Side-chain changes in a minibinder against a Streptomyces S1 motif protein

The target was an S1 motif domain-containing protein from Streptomyces.

Target sequence: MMGGPSENPELWAFLESLHCGDILSGTVTAIERFGVFVALDDGPDHPVFPGVGFITIPELSWRRIEAAFDVVQVGQRVSAEFLQFDTWNLEARLSLRAAQPDPFQTFADRTAVGQKLHGRVTKLVPFGVFVQVTDGIEGLVHLRELTSTPVESPSDVVQAGDEVTVFVTEIDRERRRLVLSRRQSSSDHW

Starting binder sequence: GKGLTPENIEFHAEVGRELLAKAAAVIAKMENLEELGENPDYVAQEMQNVVYEFERLAYKIRKLA

Predicted starting complex, target first:
């Protein structure tokens, strides 16, 4: 361990005072391939790391990113949600994305099962196709839901980049999963 | 640094074993893409996130050495 309460009493007391969900302000002090260090406005310096706050790559954005530099830069002011006190590292684990609305939940709030959507095919896999229906929201059309007749491969009927009309068949908020159908009419299945 | 103790070595080994388990779980998703309805691009990103955690582990070990 980097030290207990007696070795770093000011830092330990600061971190113990934080509660999951608190919104903290700070400045990005270093960016590594594995994550981002943050100096917190009201927090002490860290004895070893360049900041007492740390954000992992998946916590930087709800969107897929290739690198932290796509989302933040050194010197940038940020507001982040406190996730937990990492007692081994004497750090505040933070999230940028938790301080922002989840775009999937926003989509789900505005969308009903059976709703018609327009989208673009983004990827073909042996069991179906993925379709982007709005910025950052993608759903799966299973192979059997691509046409009324059996096909052996999605490439028999669509290509990546194709614009398609689809219907929502399932919205799973917990898994953030959207299931779509390209077959017409909700009554086709009765 | 100067912090390589039996306790620190043991702790970091346990962290490494937890990361191996996370990697195995991602491999299990890849083996079950259809059943799970998973986009392989997302599963690849999950594996990349485990790689980042190993990089952080290496960074911490260097700081202790």
């Amino acid at each position: 361990m980097m030290g207990g309460p007696s070795e770093n009493p000011e830092l330990w007391a600061f971190l113990e005072s934080l509660h999951c969900g608190d919104i903290l302000s700070g400045t990005v002090t270093a960016i590594e391939r594995f994550g981002v260090f943050v100096a917190l406005d009201d927090g002490p310096d860290h004895p070893v790391f360049p900041g007492v706050g740390f954000i992992t790559i998946p916590e930087l954005s709800w969107r897929r990113i290739e690198a932290a530099f796509d989302v933040v830069q050194v010197g940038q002011r940020v507001s982040a949600e406190f996730l937990q006190f990492d007692t081994w590292n004497l750090e505040a684990r933070l999230s940028l994305r938790a301080a922002q609305p989840d775009p999937f939940q926003t989509f789900a709030d505005r969308t009903a099962v059976g709703q018609k959507l327009h989208g673009r095919v983004t990827k073909l896999v042996p069991f179906g196709v993925f379709v982007q229906v709005t910025d950052g929201i993608e759903g799966l059309v299973h192979l059997r839901e691509l046409t009324s007749t059996p096909v052996e491969s999605p490439s028999d009927v669509v290509q990546a980049g194709d614009e398609v009309t689809v219907f929502v068949t399932e919205i799973d908020r917990e898994r953030r999963r959207l299931v779509l159908s390209r077959r017409q009419s909700s009554s086709d299945h009765w | 640094g100067k912090g390589l103790t039996p306790e620190n070595i043991e702790f970091h080994a346990e962290v490494g074993r937890e990361l191996l388990a996370k990697a195995a779980a991602v491999i299990a998703k890849m083996e079950n893409l259809e059943e799970l309805g998973e986009n392989p691009d997302y599963v690849a990103q999950e594996m990349q996130n485990v790689v980042y955690e190993f990089e952080r582990l290496a960074y911490k070990i260097r700081k202790l050495a």

All structures and outcomes here were computed from predictions of the binding interface, not measured.

The first step changed binder lysine 60 to arginine, and with it in place the binder was predicted to bind about as well as before. Both side chains, on the second helix, touched and hydrogen-bonded to target Asn89. Arginine also reached target Met2, but the swap preserved the charge and the main contact, and the starting design stayed.

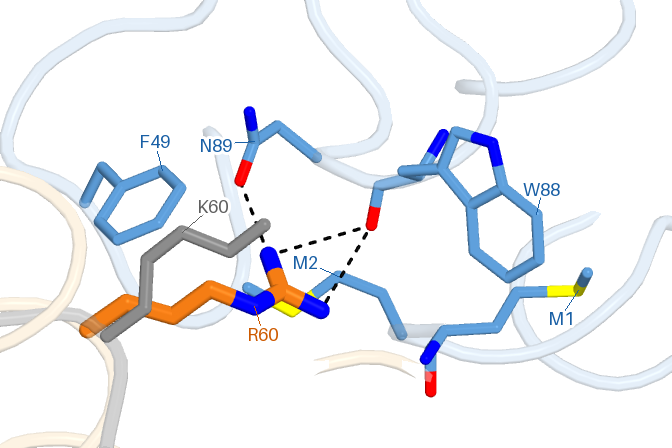
Lysine 60 to arginine, with the old side chain gray, the new one orange, and target residues including Met2 and Asn89 blue. The close-ups each come from a single predicted structure, whose polar contacts are dashed; the text counts only contacts that most of the models share.

Predicted affinity following asparagine 39 to threonine and tyrosine 52 to leucine turned out lower. In the binder's loop, Thr39 still touched target Phe130 but lost the hydrogen bond to target Glu138. On the second helix, Leu52 met the same target residues as tyrosine, Arg33, Phe34 and Ile57, while binder Lys60 lost its packing against target Asn89. Either the missing bond or the missing ring could have mattered, and neither mutation was kept.

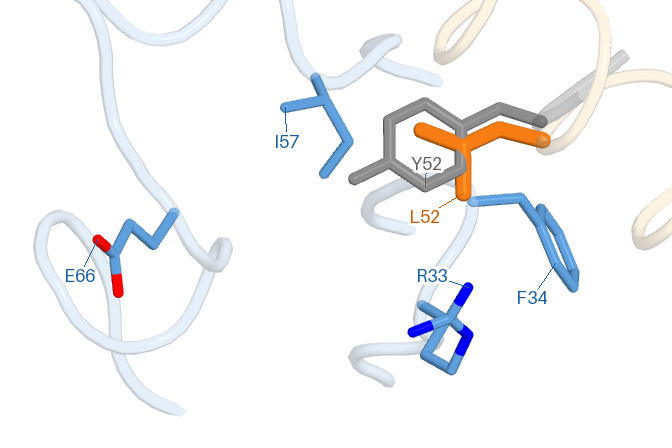
Tyrosine 52 to leucine, beside target Arg33, Phe34 and Ile57.

The asparagine 49 to phenylalanine variant's modelled affinity probably stayed level with the best design so far. The ring, on the second helix, kept the contact with target Pro58 and added target Ile57. More hydrophobic surface apparently offered little here, and Asn49 remained.

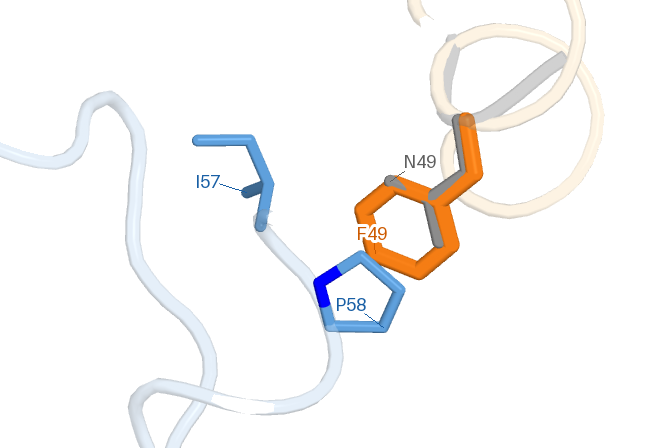
Asparagine 49 to phenylalanine, beside target Ile57 and Pro58.

With phenylalanine 11 changed to histidine on the first helix, the binder was predicted to bind better. Phenylalanine had simply rested against target Trp88, whereas histidine also hydrogen-bonded to it, a plausible source of the gain. Elsewhere, binder Lys63 picked up target Phe49, while hydrogen bonds to target Arg177 and Asn89 disappeared. His11 was carried forward.

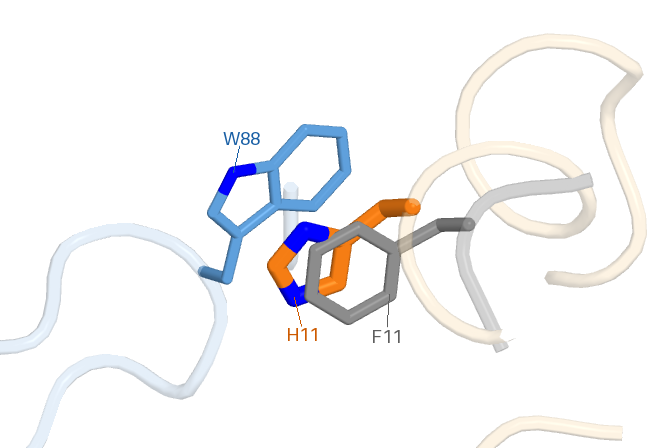
Phenylalanine 11 to histidine, beside target Trp88.

Computed affinity following tyrosine 59 to arginine was essentially unchanged. Tyrosine, on the second helix, had nestled among target Phe34, Phe37 and Phe49. Arginine kept Phe34 and formed a salt bridge with target Glu32, while binder Lys60 and Lys63 lost contacts. The charge pair may have offset the lost packing, and Tyr59 stayed.

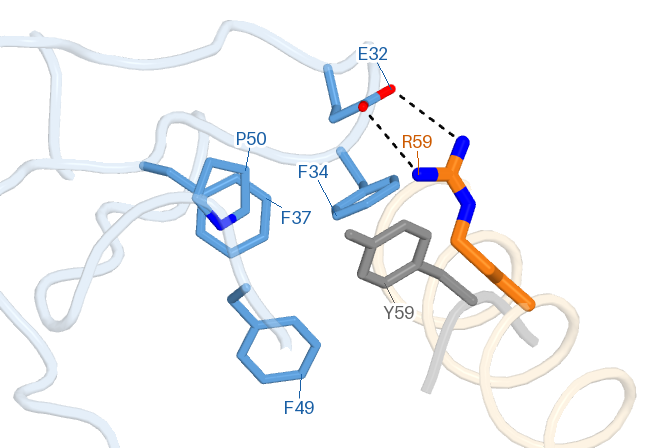
Tyrosine 59 to arginine, with target Glu32, Phe34, Phe37 and Phe49.

The glutamate 55 to leucine variant's predicted affinity roughly matched the best design so far. Leucine, on the second helix, gave up a salt bridge to target Arg33 but lay against both that residue and target Phe34, and the backbone of binder Leu36 regained its bond to target Arg177. The bridge seemed replaceable, but Glu55 was retained.

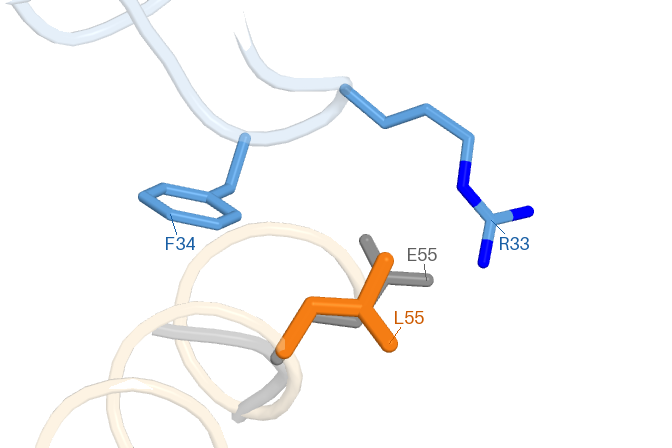
Glutamate 55 to leucine, beside target Arg33 and Phe34.

With histidine 11 changed to tryptophan, the binder was expected to bind worse. The larger ring touched target Met1 as well as Trp88 but made no hydrogen bond to the latter. Binder Val15 and Lys60 gained contacts, and Lys63 lost target Phe49. Both phenylalanine and tryptophan lacked histidine's bond, suggesting that it mattered more than bulk. His11 stayed.

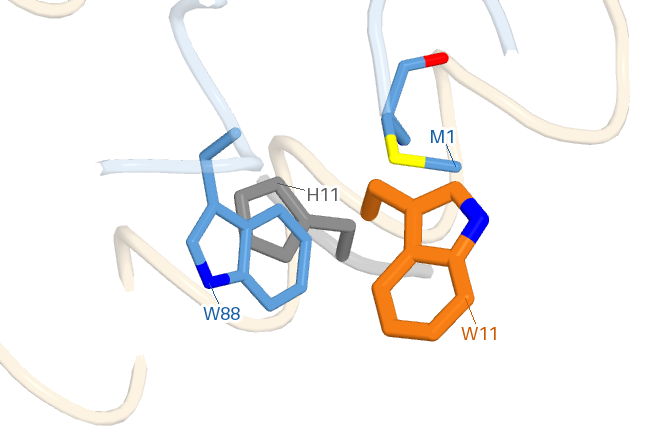
Histidine 11 to tryptophan, beside target Met1 and Trp88.

Predicted affinity following tyrosine 42 to aspartate turned out higher. Near the start of the second helix, tyrosine had leaned against target Arg64, and aspartate formed a salt bridge with it instead. That attraction presumably outweighed any repulsion from nearby target Glu138. Asp42 joined His11 in the best design so far.

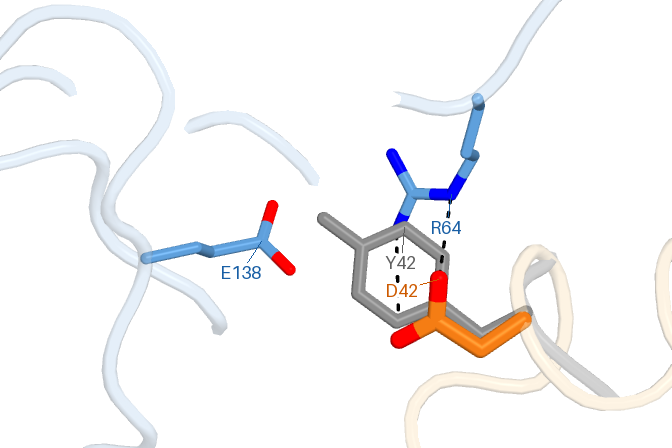
Tyrosine 42 to aspartate, with target Arg64 and Glu138.

The variant combining asparagine 8 to glutamine with arginine 56 to alanine probably stayed level in modelled affinity. On the first helix, Gln8 traded a hydrogen bond to the backbone of target Met1 for contact with target Trp88. On the second, Ala56 still touched target Phe34 and Phe54, but shed both a salt bridge to target Glu91 and a like-charge encounter with target Arg93. These effects may have cancelled, and neither mutation was kept.

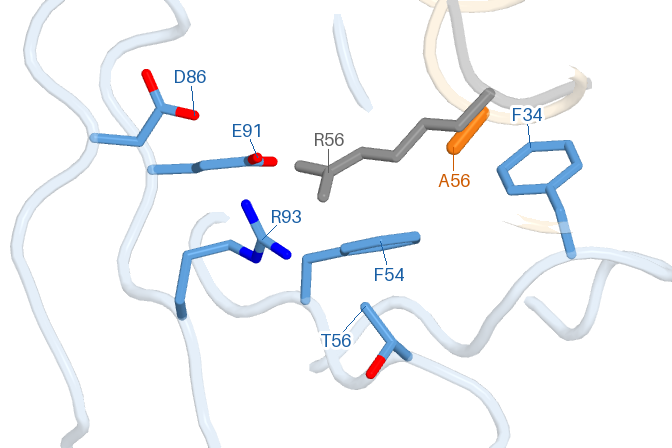
Arginine 56 to alanine, with target Phe34, Phe54, Glu91 and Arg93.

With aspartate 41 changed to tyrosine, the binder was predicted to bind about the same. This second-helix position lost its salt bridge to target Lys123 and settled against target Arg64. A ring beside arginine can be favorable, which perhaps made up the loss. Asp41 remained.

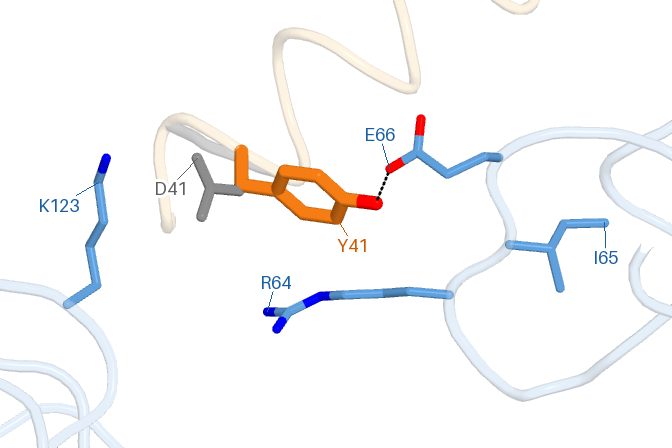
Aspartate 41 to tyrosine, with target Arg64 and Lys123.

Computed affinity following arginine 56 to glutamate and lysine 60 to arginine came out higher. Binder Glu56 stayed against target Phe34 and Phe54 and formed a salt bridge with target Arg93, where positive charges had faced each other. Its predecessor's partner, target Glu91, remained paired with binder position 60, as it already had been with lysine by this step. Binder Arg60 also kept target Asn89 and added Phe49, though it sat near Arg93.

Arg60 alone had made little difference in the starting design, so the charge reversal was a tempting explanation, but Glu56 was never tested alone. Both mutations were carried forward.

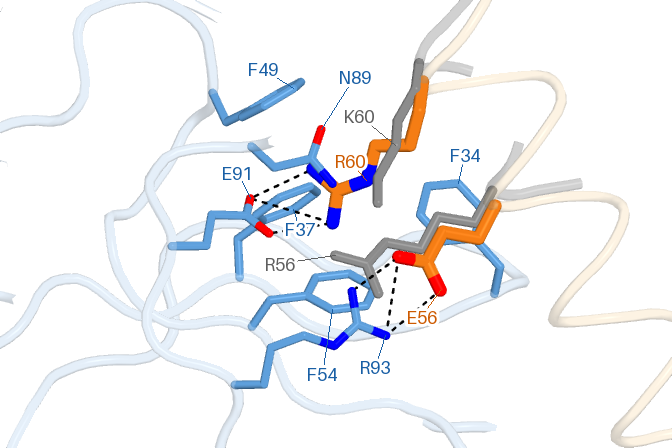
Arginine 56 to glutamate and lysine 60 to arginine, with target Phe34, Phe49, Phe54, Asn89, Glu91 and Arg93.

The lysine 63 to valine variant's predicted affinity probably held level with the best design so far. Near the binder's C terminus, either side chain touched target Phe49, suggesting that this contact needed no charge. Binder Leu64 gained target Met2, while binder Asn8 lost target Trp88. Lys63 stayed.

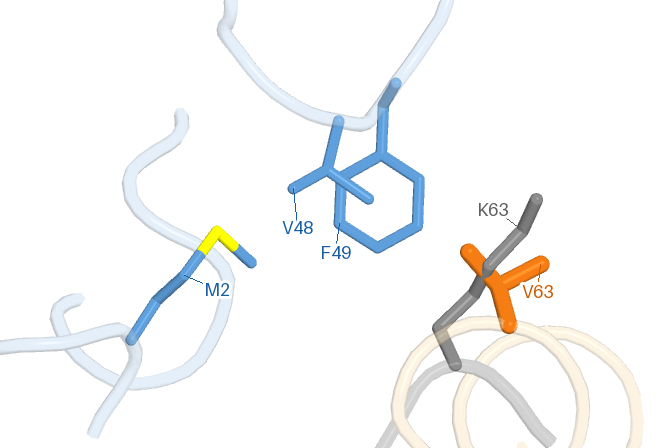
Lysine 63 to valine, with target Met2, Val48 and Phe49.

With leucine 33 changed to isoleucine, the binder was expected to bind much as before. Both isomers offered target Phe127 a similar hydrophobic surface from the first helix, and binder Asp41 gained contact with target Arg64. Leu33 was retained.

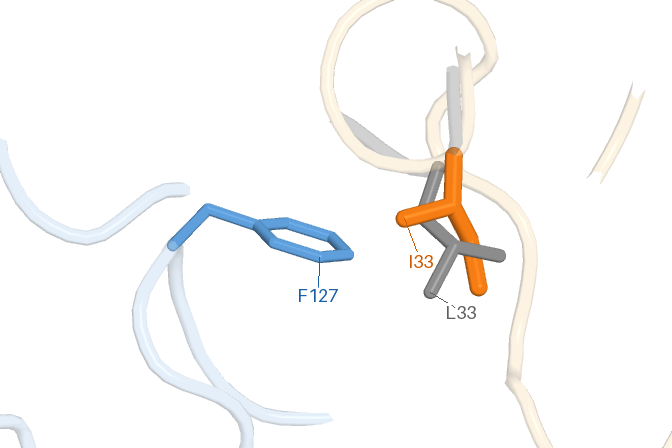
Leucine 33 to isoleucine, beside target Phe127.

Modelled affinity following glutamate 34 to aspartate and glutamine 45 to glutamate turned out about the same. The shorter Asp34, on the first helix, still reached target Phe127. On the second helix, Gln45 had only grazed target Arg64 and Ile65, whereas Glu45 formed a salt bridge with Arg64. Binder Asp42 already paired with that arginine, so another acid may have been redundant. Neither mutation was kept.

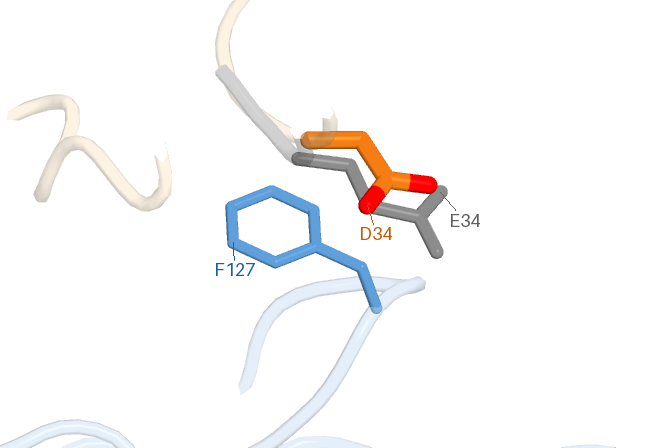
Glutamate 34 to aspartate, beside target Phe127.

The leucine 36 to tryptophan variant's predicted affinity probably stayed level with the best design so far. At the end of the first helix, its backbone hydrogen bond moved from target Arg177 to Arg175, and binder Asn8 lost contact with target Trp88. A position interacting through its backbone plausibly depended little on its side chain, and Leu36 stayed.

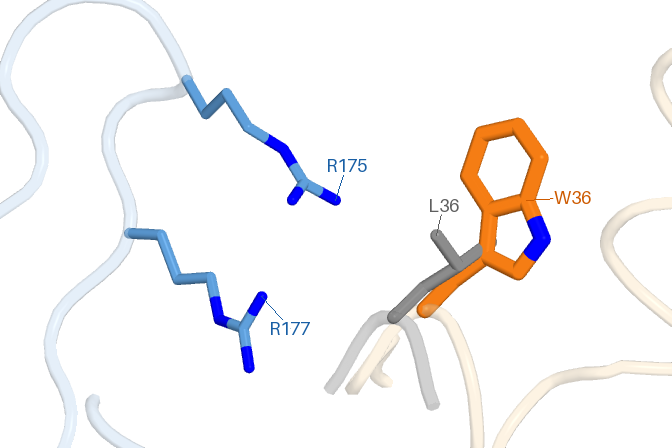
Leucine 36 to tryptophan, with target Arg175 and Arg177.

The best design overall carried His11, Asp42, Glu56 and Arg60. It had a confidently modelled interface and was predicted to bind far better than the start.

Final binder sequence: GKGLTPENIEHHAEVGRELLAKAAAVIAKMENLEELGENPDDVAQEMQNVVYEFEELAYRIRKLA

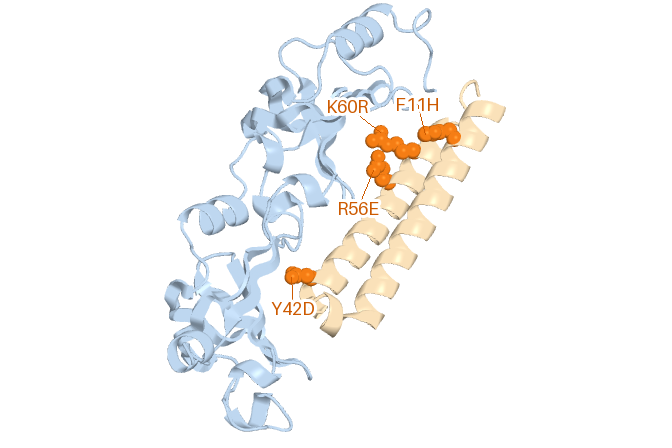
The final complex, with the target pale blue, the binder pale orange, and side chains that differ from the start as orange spheres.

The predictions favored a small, hydrogen-bonding ring at binder position 11 against target Trp88, an acid at 42 facing target Arg64, and an acid at 56 together with arginine at 60, opposite target Arg93 and Glu91. Around these, binder Tyr52 and Tyr59 covered the hydrophobic surface near target Phe34, binder Leu33 met target Phe127, and binder Asn39 bonded to target Glu138.

They disfavored phenylalanine or tryptophan at binder position 11, and threonine at 39 combined with leucine at 52. Binder positions 33, 36, 41, 49, 55, 59 and 63 tolerated the substitutions tried without benefit. Overall, the predictions rewarded matching the target's charges and hydrogen-bonding groups more than adding bulk or doubling up on a charge that was already paired.